# Designing a minibinder against a mitomycin resistance protein

The target is a bacterial mitomycin resistance protein, possibly a single domain of it.

Target sequence: MATETRQLGDLISVGPAMLRDFEMLGIRSVVQLAEQDPRRMFERLGRKRGQRQDPCVLDTFCAAVAQARNPRLPPEQCQWWYWSRKRKSAK

The starting design is a 94-residue minibinder: GYIFIVRSEGVSFRDWKIQAEDLMRNFSSWNILREPDVHFAWSKDGNNTVSIRYDDGTVYASAASKSLRKIRRYRRIIEDLFDKYGLPRYVLDL

The target's site includes a loop and helix spanning G9 to M18, a patch from D54 to T60, and a largely helical stretch from P75 to K88. The binder meets it with β-strands and both chain ends.

Every structure here is modeled, so read each effect on binding as a prediction, not a measurement. Each design is made from, and compared with, the best so far, called the working design.

## The C-terminus and strands 4 and 5

Is L94Q, at the binder's last residue, predicted to be deleterious to binding?

Result: Yes, severely. Leucine packs against the target's M18 and T60, while its backbone hydrogen-bonds to G15, A17 and M18. Glutamine gains a hydrogen bond to T60 but loses the packing and keeps only the M18 backbone bond, which probably loosens this anchor.

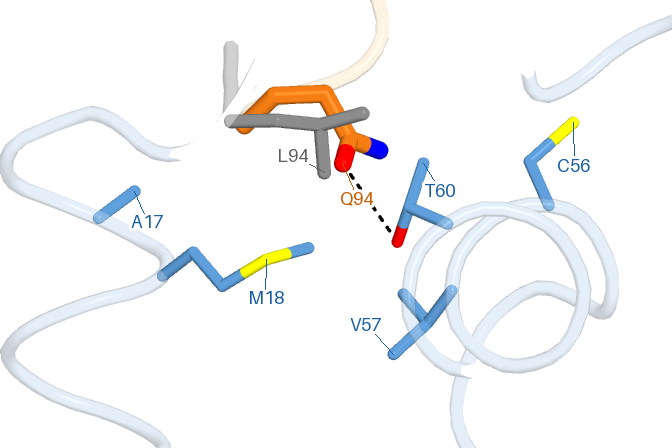
L94Q near the target's A17, M18 and T60, with the old side chain gray, the new one orange and target residues blue. Only one of the repeated predictions is pictured each time, with dashes for its possible hydrogen bonds; the description keeps to bonds found in a majority of the models.

Can you tell whether Y60Q, in strand 5, compromises modeled binding?

Result: It does, badly. Tyrosine lies against the target's C56 and W80, and glutamine leaves the model unable to place the binder reliably. The aromatic ring likely provides a nonpolar surface that a flexible amide cannot.

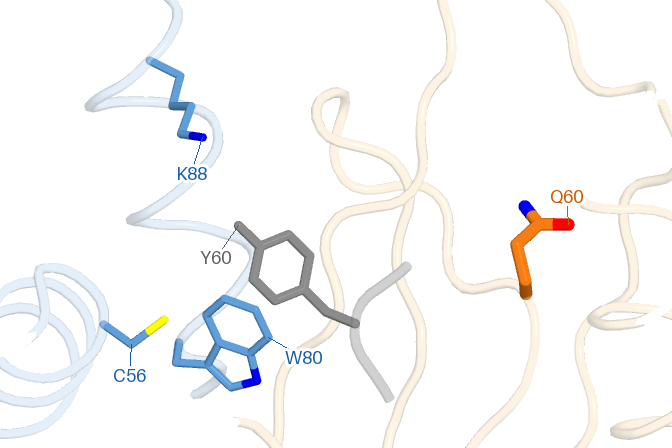
Y60Q, laid onto the earlier pose, with the target's C56, W80 and K88.

Up, down or flat: where does predicted binding go after R53Y, in strand 4?

Result: Up. Arginine touches the target's W81 and S84. Tyrosine keeps both, adds W80 and R85, and hydrogen-bonds to S84, while the binder's S51 gains a bond to W81. A neutral ring plausibly suits the tryptophans and avoids placing positive charge near R85. R53Y joins the working design.

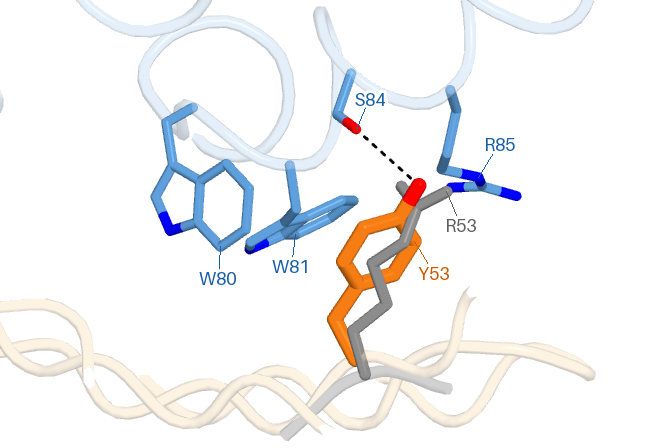
R53Y with the target's W80, W81, S84 and R85.

Does the Y60W variant retain less predicted affinity than the working design?

Result: Yes, it retains less. Both rings contact the target's W80, but the binder's S62 stops packing there and its Y53 loses the bond to S84. The larger ring may disturb its neighbors, so being aromatic seems insufficient.

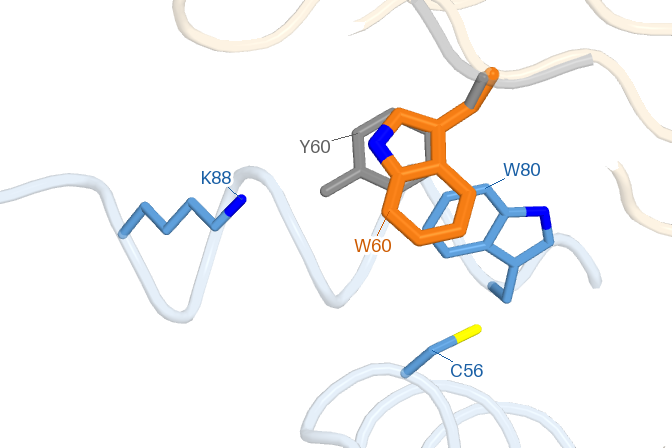
Y60W with the target's C56, W80 and K88.

## Around the two chain ends

Would a variant with N-terminal G1E and strand 2's L33F be expected to outcompete the working design?

Result: No, it would plausibly lose. Glycine's backbone bonds to the target's G9 and V14 give way to glutamate's contacts with I12 and S13. Position 33 trades packing on the target's E76 for a glancing touch of W81. Either mutation could be responsible.

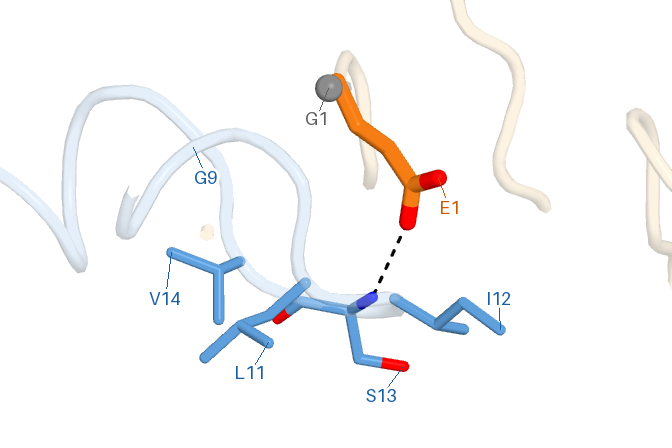
G1E with the target's G9, I12, S13 and V14.

Is L92D, in strand 6, deleterious to computed binding?

Result: Yes, strongly. Leucine rests against the target's D54, whereas aspartate finds no stable partner, and the salt bridge from the binder's R7 to D54 disappears. Repulsion between the two aspartates is a likely cause.

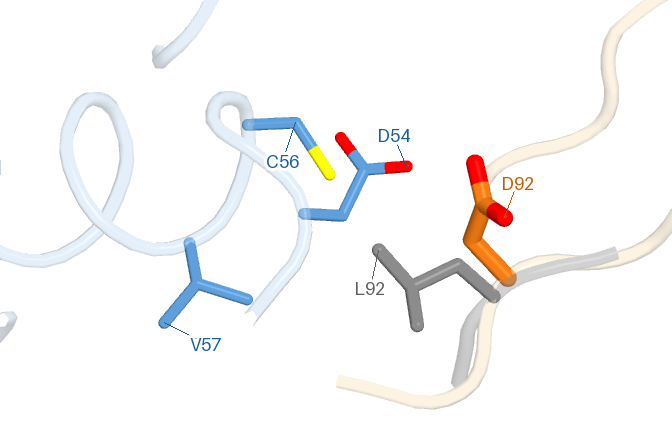
L92D with the target's D54, C56 and V57.

Does L94F compromise binding in the model?

Result: Yes, heavily. Phenylalanine keeps contact with the target's T60 and reaches C56 and V57, but all the backbone bonds to G15, A17 and M18 vanish. Extra packing apparently cannot make up for a displaced terminus.

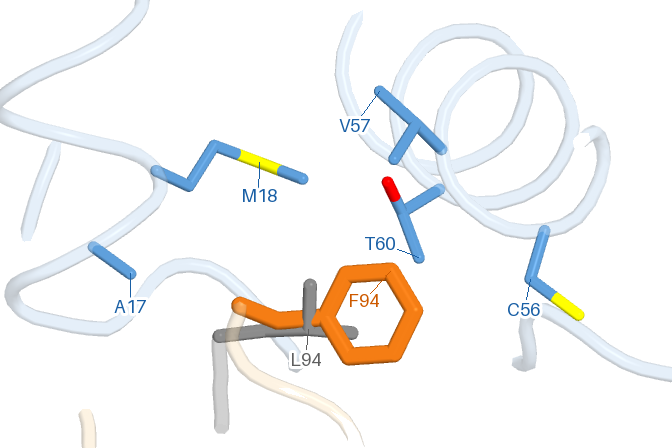
L94F with the target's A17, M18, C56, V57 and T60.

Is predicted binding up, down or flat after I3G in strand 1 and W42R in strand 3?

Result: Up. Glycine gives up isoleucine's contact with the target's S13, while arginine reaches P75 where tryptophan had no lasting contact. The binder's G1 adds backbone bonds to L11 and G15, and its L94 now touches S13. Removing bulk may let the chain ends settle closer, though neither mutation is tested alone. Both are carried forward.

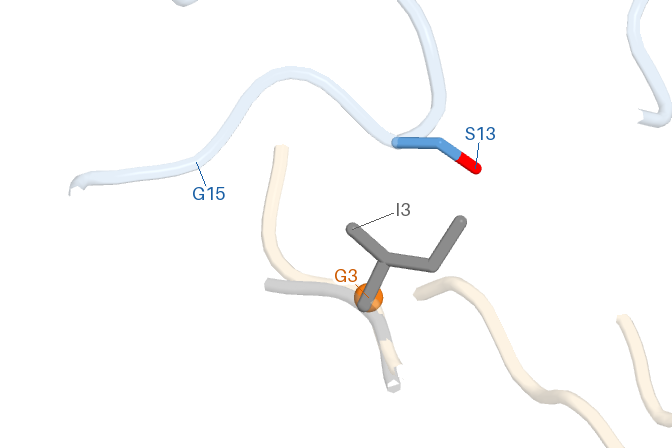
I3G with the target's S13 and G15.

## The sheet face and its edges

Does the F40E variant, changed in strand 3, retain less predicted affinity than the working design?

Result: No, about the same. Phenylalanine covers the target's P75, E76, Q79 and W81. Glutamate keeps the last two and hydrogen-bonds to W81, perhaps offsetting the lost packing. The working design keeps F40.

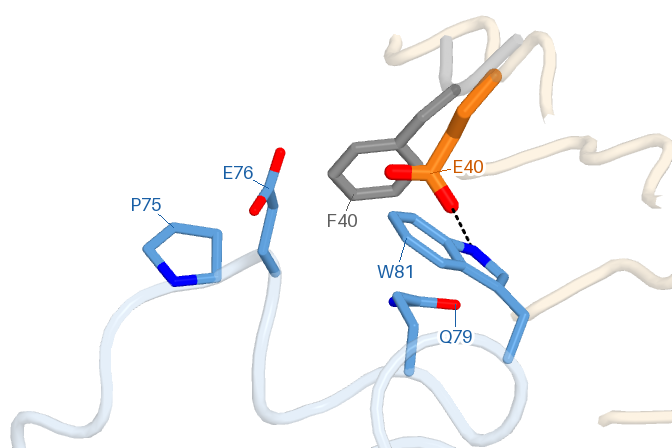
F40E with the target's P75, E76, Q79 and W81.

Would E35R in strand 2, together with F40I, be expected to outcompete the working design?

Result: Plausibly not; they look evenly matched. Glutamate pairs with the target's R85 but sits near the like-charged E76. Arginine reverses this, so attraction and repulsion may simply trade places. Isoleucine keeps only position 40's contact with the target's W81. Neither mutation is kept.

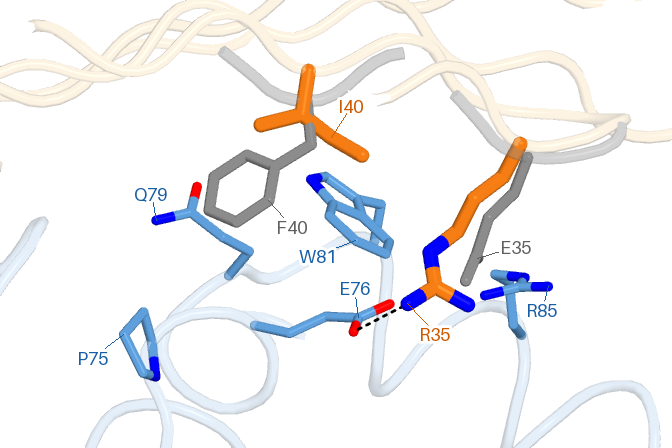
F40I and E35R with the target's E76, W81 and R85.

Is pairing E35Y with L94Y predicted to be deleterious?

Result: Yes, deleterious. At position 35, tyrosine exchanges the salt bridge to the target's R85 for packing and a hydrogen bond with E76. At 94, it preserves leucine's partners, backbone bonds included. The lost bridge or terminal bulk could matter, but the contacts do not settle it.

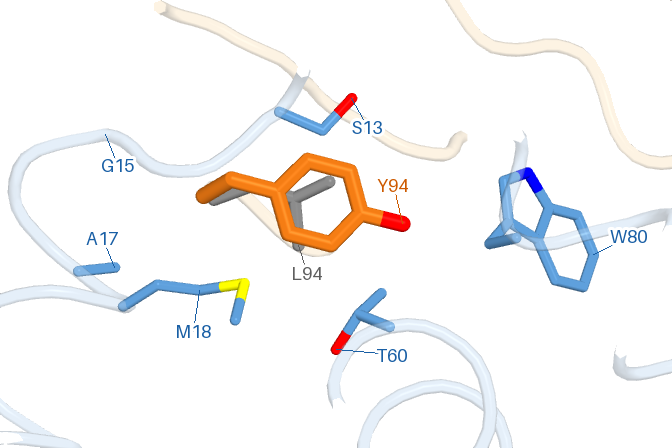
L94Y with the target's S13, G15, A17, M18 and T60.

Can you tell whether L94T compromises predicted binding?

Result: It does not; binding looks intact. Threonine loses the target's T60 but still packs against M18, hydrogen-bonds to S13 and keeps all three backbone bonds. This suggests that backbone placement matters more here than a wholly nonpolar side chain. With no gain, L94 stays.

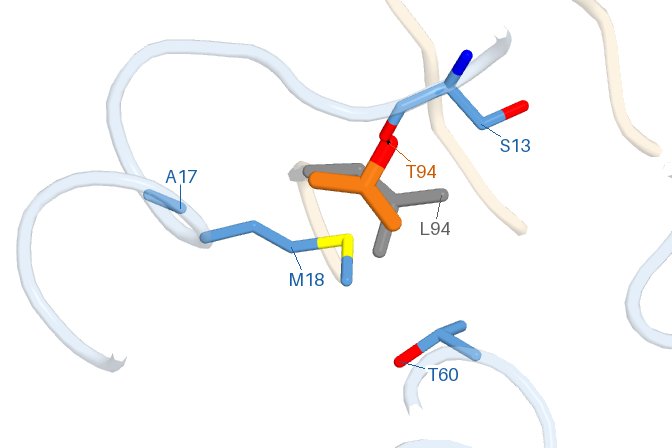
L94T with the target's S13, A17, M18 and T60.

Up, down or flat: what does T49S, in strand 4, do to computed binding?

Result: Flat. Both residues only graze the target's Q79, so the missing methyl group probably contributes little. T49 remains.

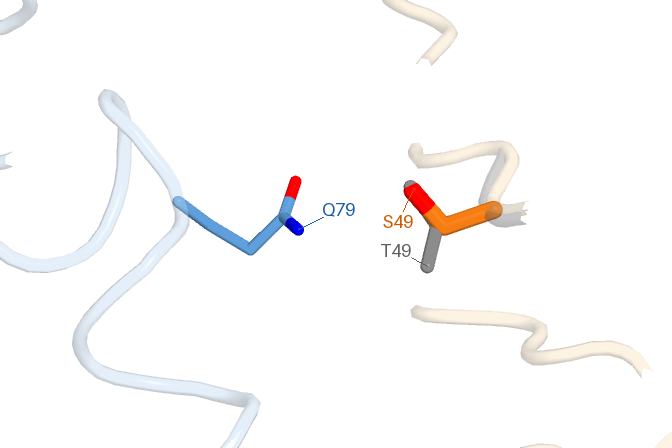
T49S with the target's Q79.

Does the loop variant D37Q retain less predicted affinity than the working design?

Result: No, roughly as much. Aspartate forms a salt bridge with the target's R85, and glutamine makes no persistent contact. The bridge may be dispensable because the binder's E35 also pairs with R85. D37 stays.

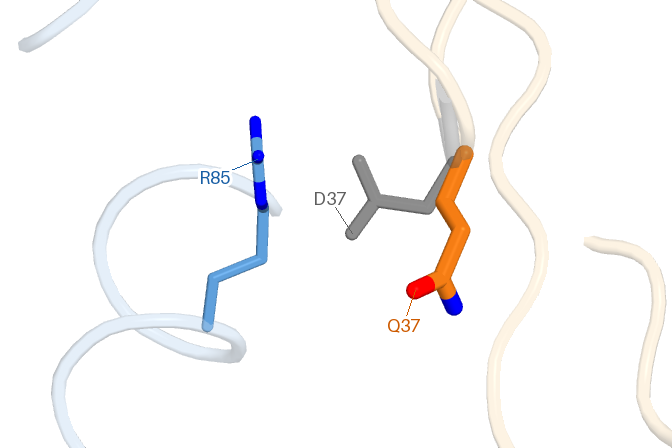
D37Q with the target's R85.

## Around the target's tryptophans

Would I5K, in strand 1, be expected to outcompete the working design?

Result: No, it would plausibly lose. Lysine keeps isoleucine's contact with the target's W80 and adds C56. Placing a charge against this nonpolar patch may cost more than the added contact returns.

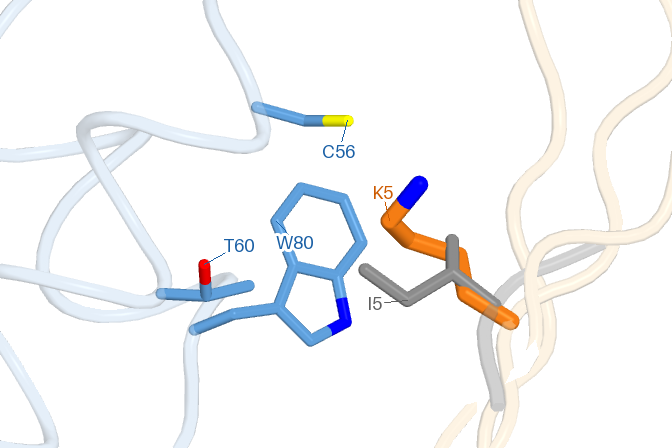
I5K with the target's C56, T60 and W80.

Is F40L, combined with S51F in strand 4, deleterious to modeled binding?

Result: Yes. Leucine loses all of position 40's contacts. At 51, phenylalanine packs against the target's W80 and W81 but cannot make serine's hydrogen bond to W81. Since position 40 tolerates other changes, crowding at 51 is a reasonable but unconfirmed suspect.

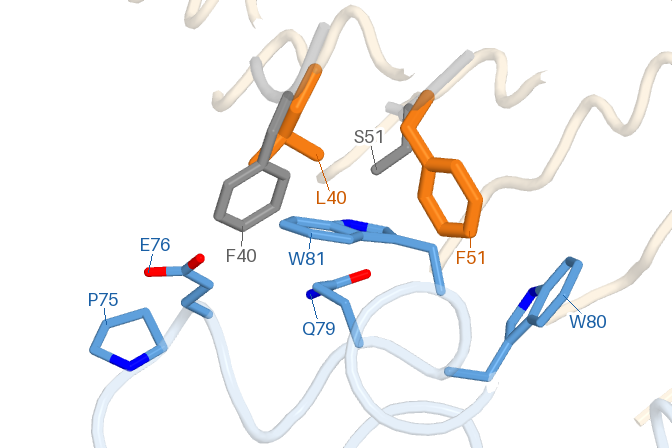
F40L and S51F with the target's P75, E76, Q79, W80 and W81.

Do F40M and Y53M together compromise predicted binding?

Result: No, it holds about level. The binder's M40 keeps the target's Q79 and W81, while M53 keeps W80, W81 and R85 but loses S84. Flexible nonpolar side chains seem able to stand in for both rings. Neither mutation is adopted.

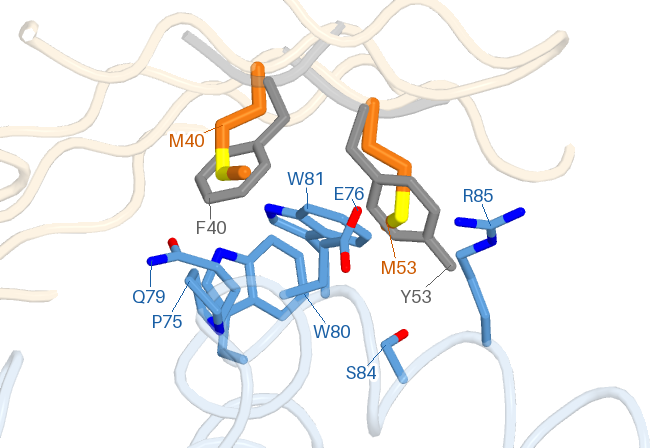
Y53M and F40M with the target's Q79, W80, W81, S84 and R85.

Is expected binding up, down or flat after V38P, in strand 3?

Result: Down. Valine packs against the target's W81, and proline loses that contact. The binder's L33 and F40 also leave the target's E76, despite new contacts from R42 and Y60. Proline lacks a backbone NH and may distort the strand.

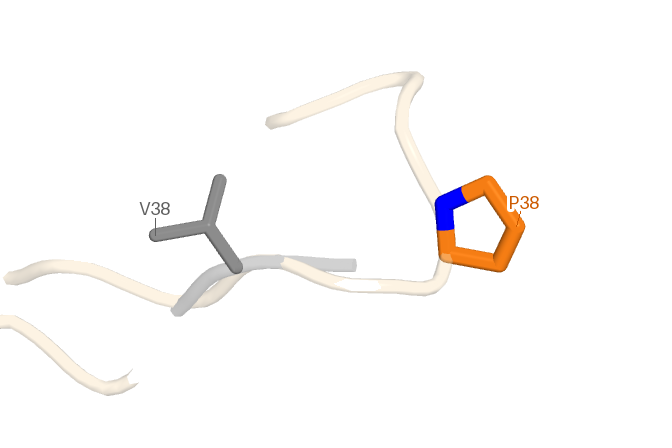
V38P, with the old binder laid onto the new pose and no target residue close enough to draw.

## What the target asks of a binder

The best design carries I3G, W42R and R53Y. It is predicted to bind far better than the start, with a confidently modeled interface.

Final sequence: GYGFIVRSEGVSFRDWKIQAEDLMRNFSSWNILREPDVHFARSKDGNNTVSIYYDDGTVYASAASKSLRKIRRYRRIIEDLFDKYGLPRYVLDL

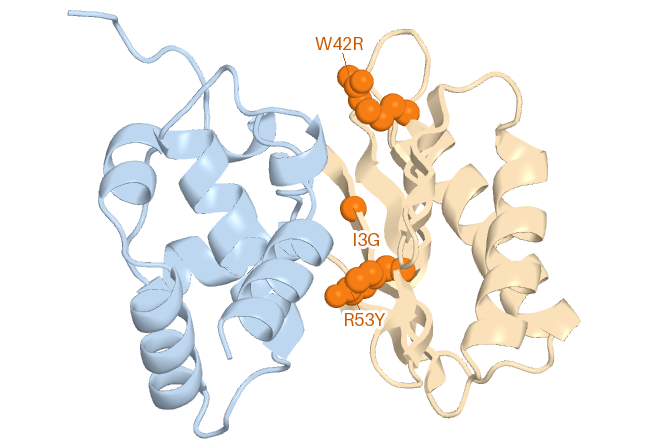
The final complex, with the target pale blue, the binder pale orange and side chains that differ from the start as orange spheres.

The predictions favor chain ends that hydrogen-bond through their backbones to the target's G9 to M18 segment: glycine at binder position 1, and leucine or threonine at 94. Glycine at 3 and arginine at 42 are supported as a pair.

Around the target's W80 and W81, they favor the binder's I5, V38 and Y60, a small polar residue at 51, and tyrosine or possibly methionine at 53. Near the target's D54, they favor keeping the binder's L92 and the salt bridge from R7. Binder positions 37, 40 and 49 look more forgiving.

The models argue against lysine at 5, proline at 38, glutamine or tryptophan at 60, aspartate at 92, and side chains at 94 that pull the backbone from its partners.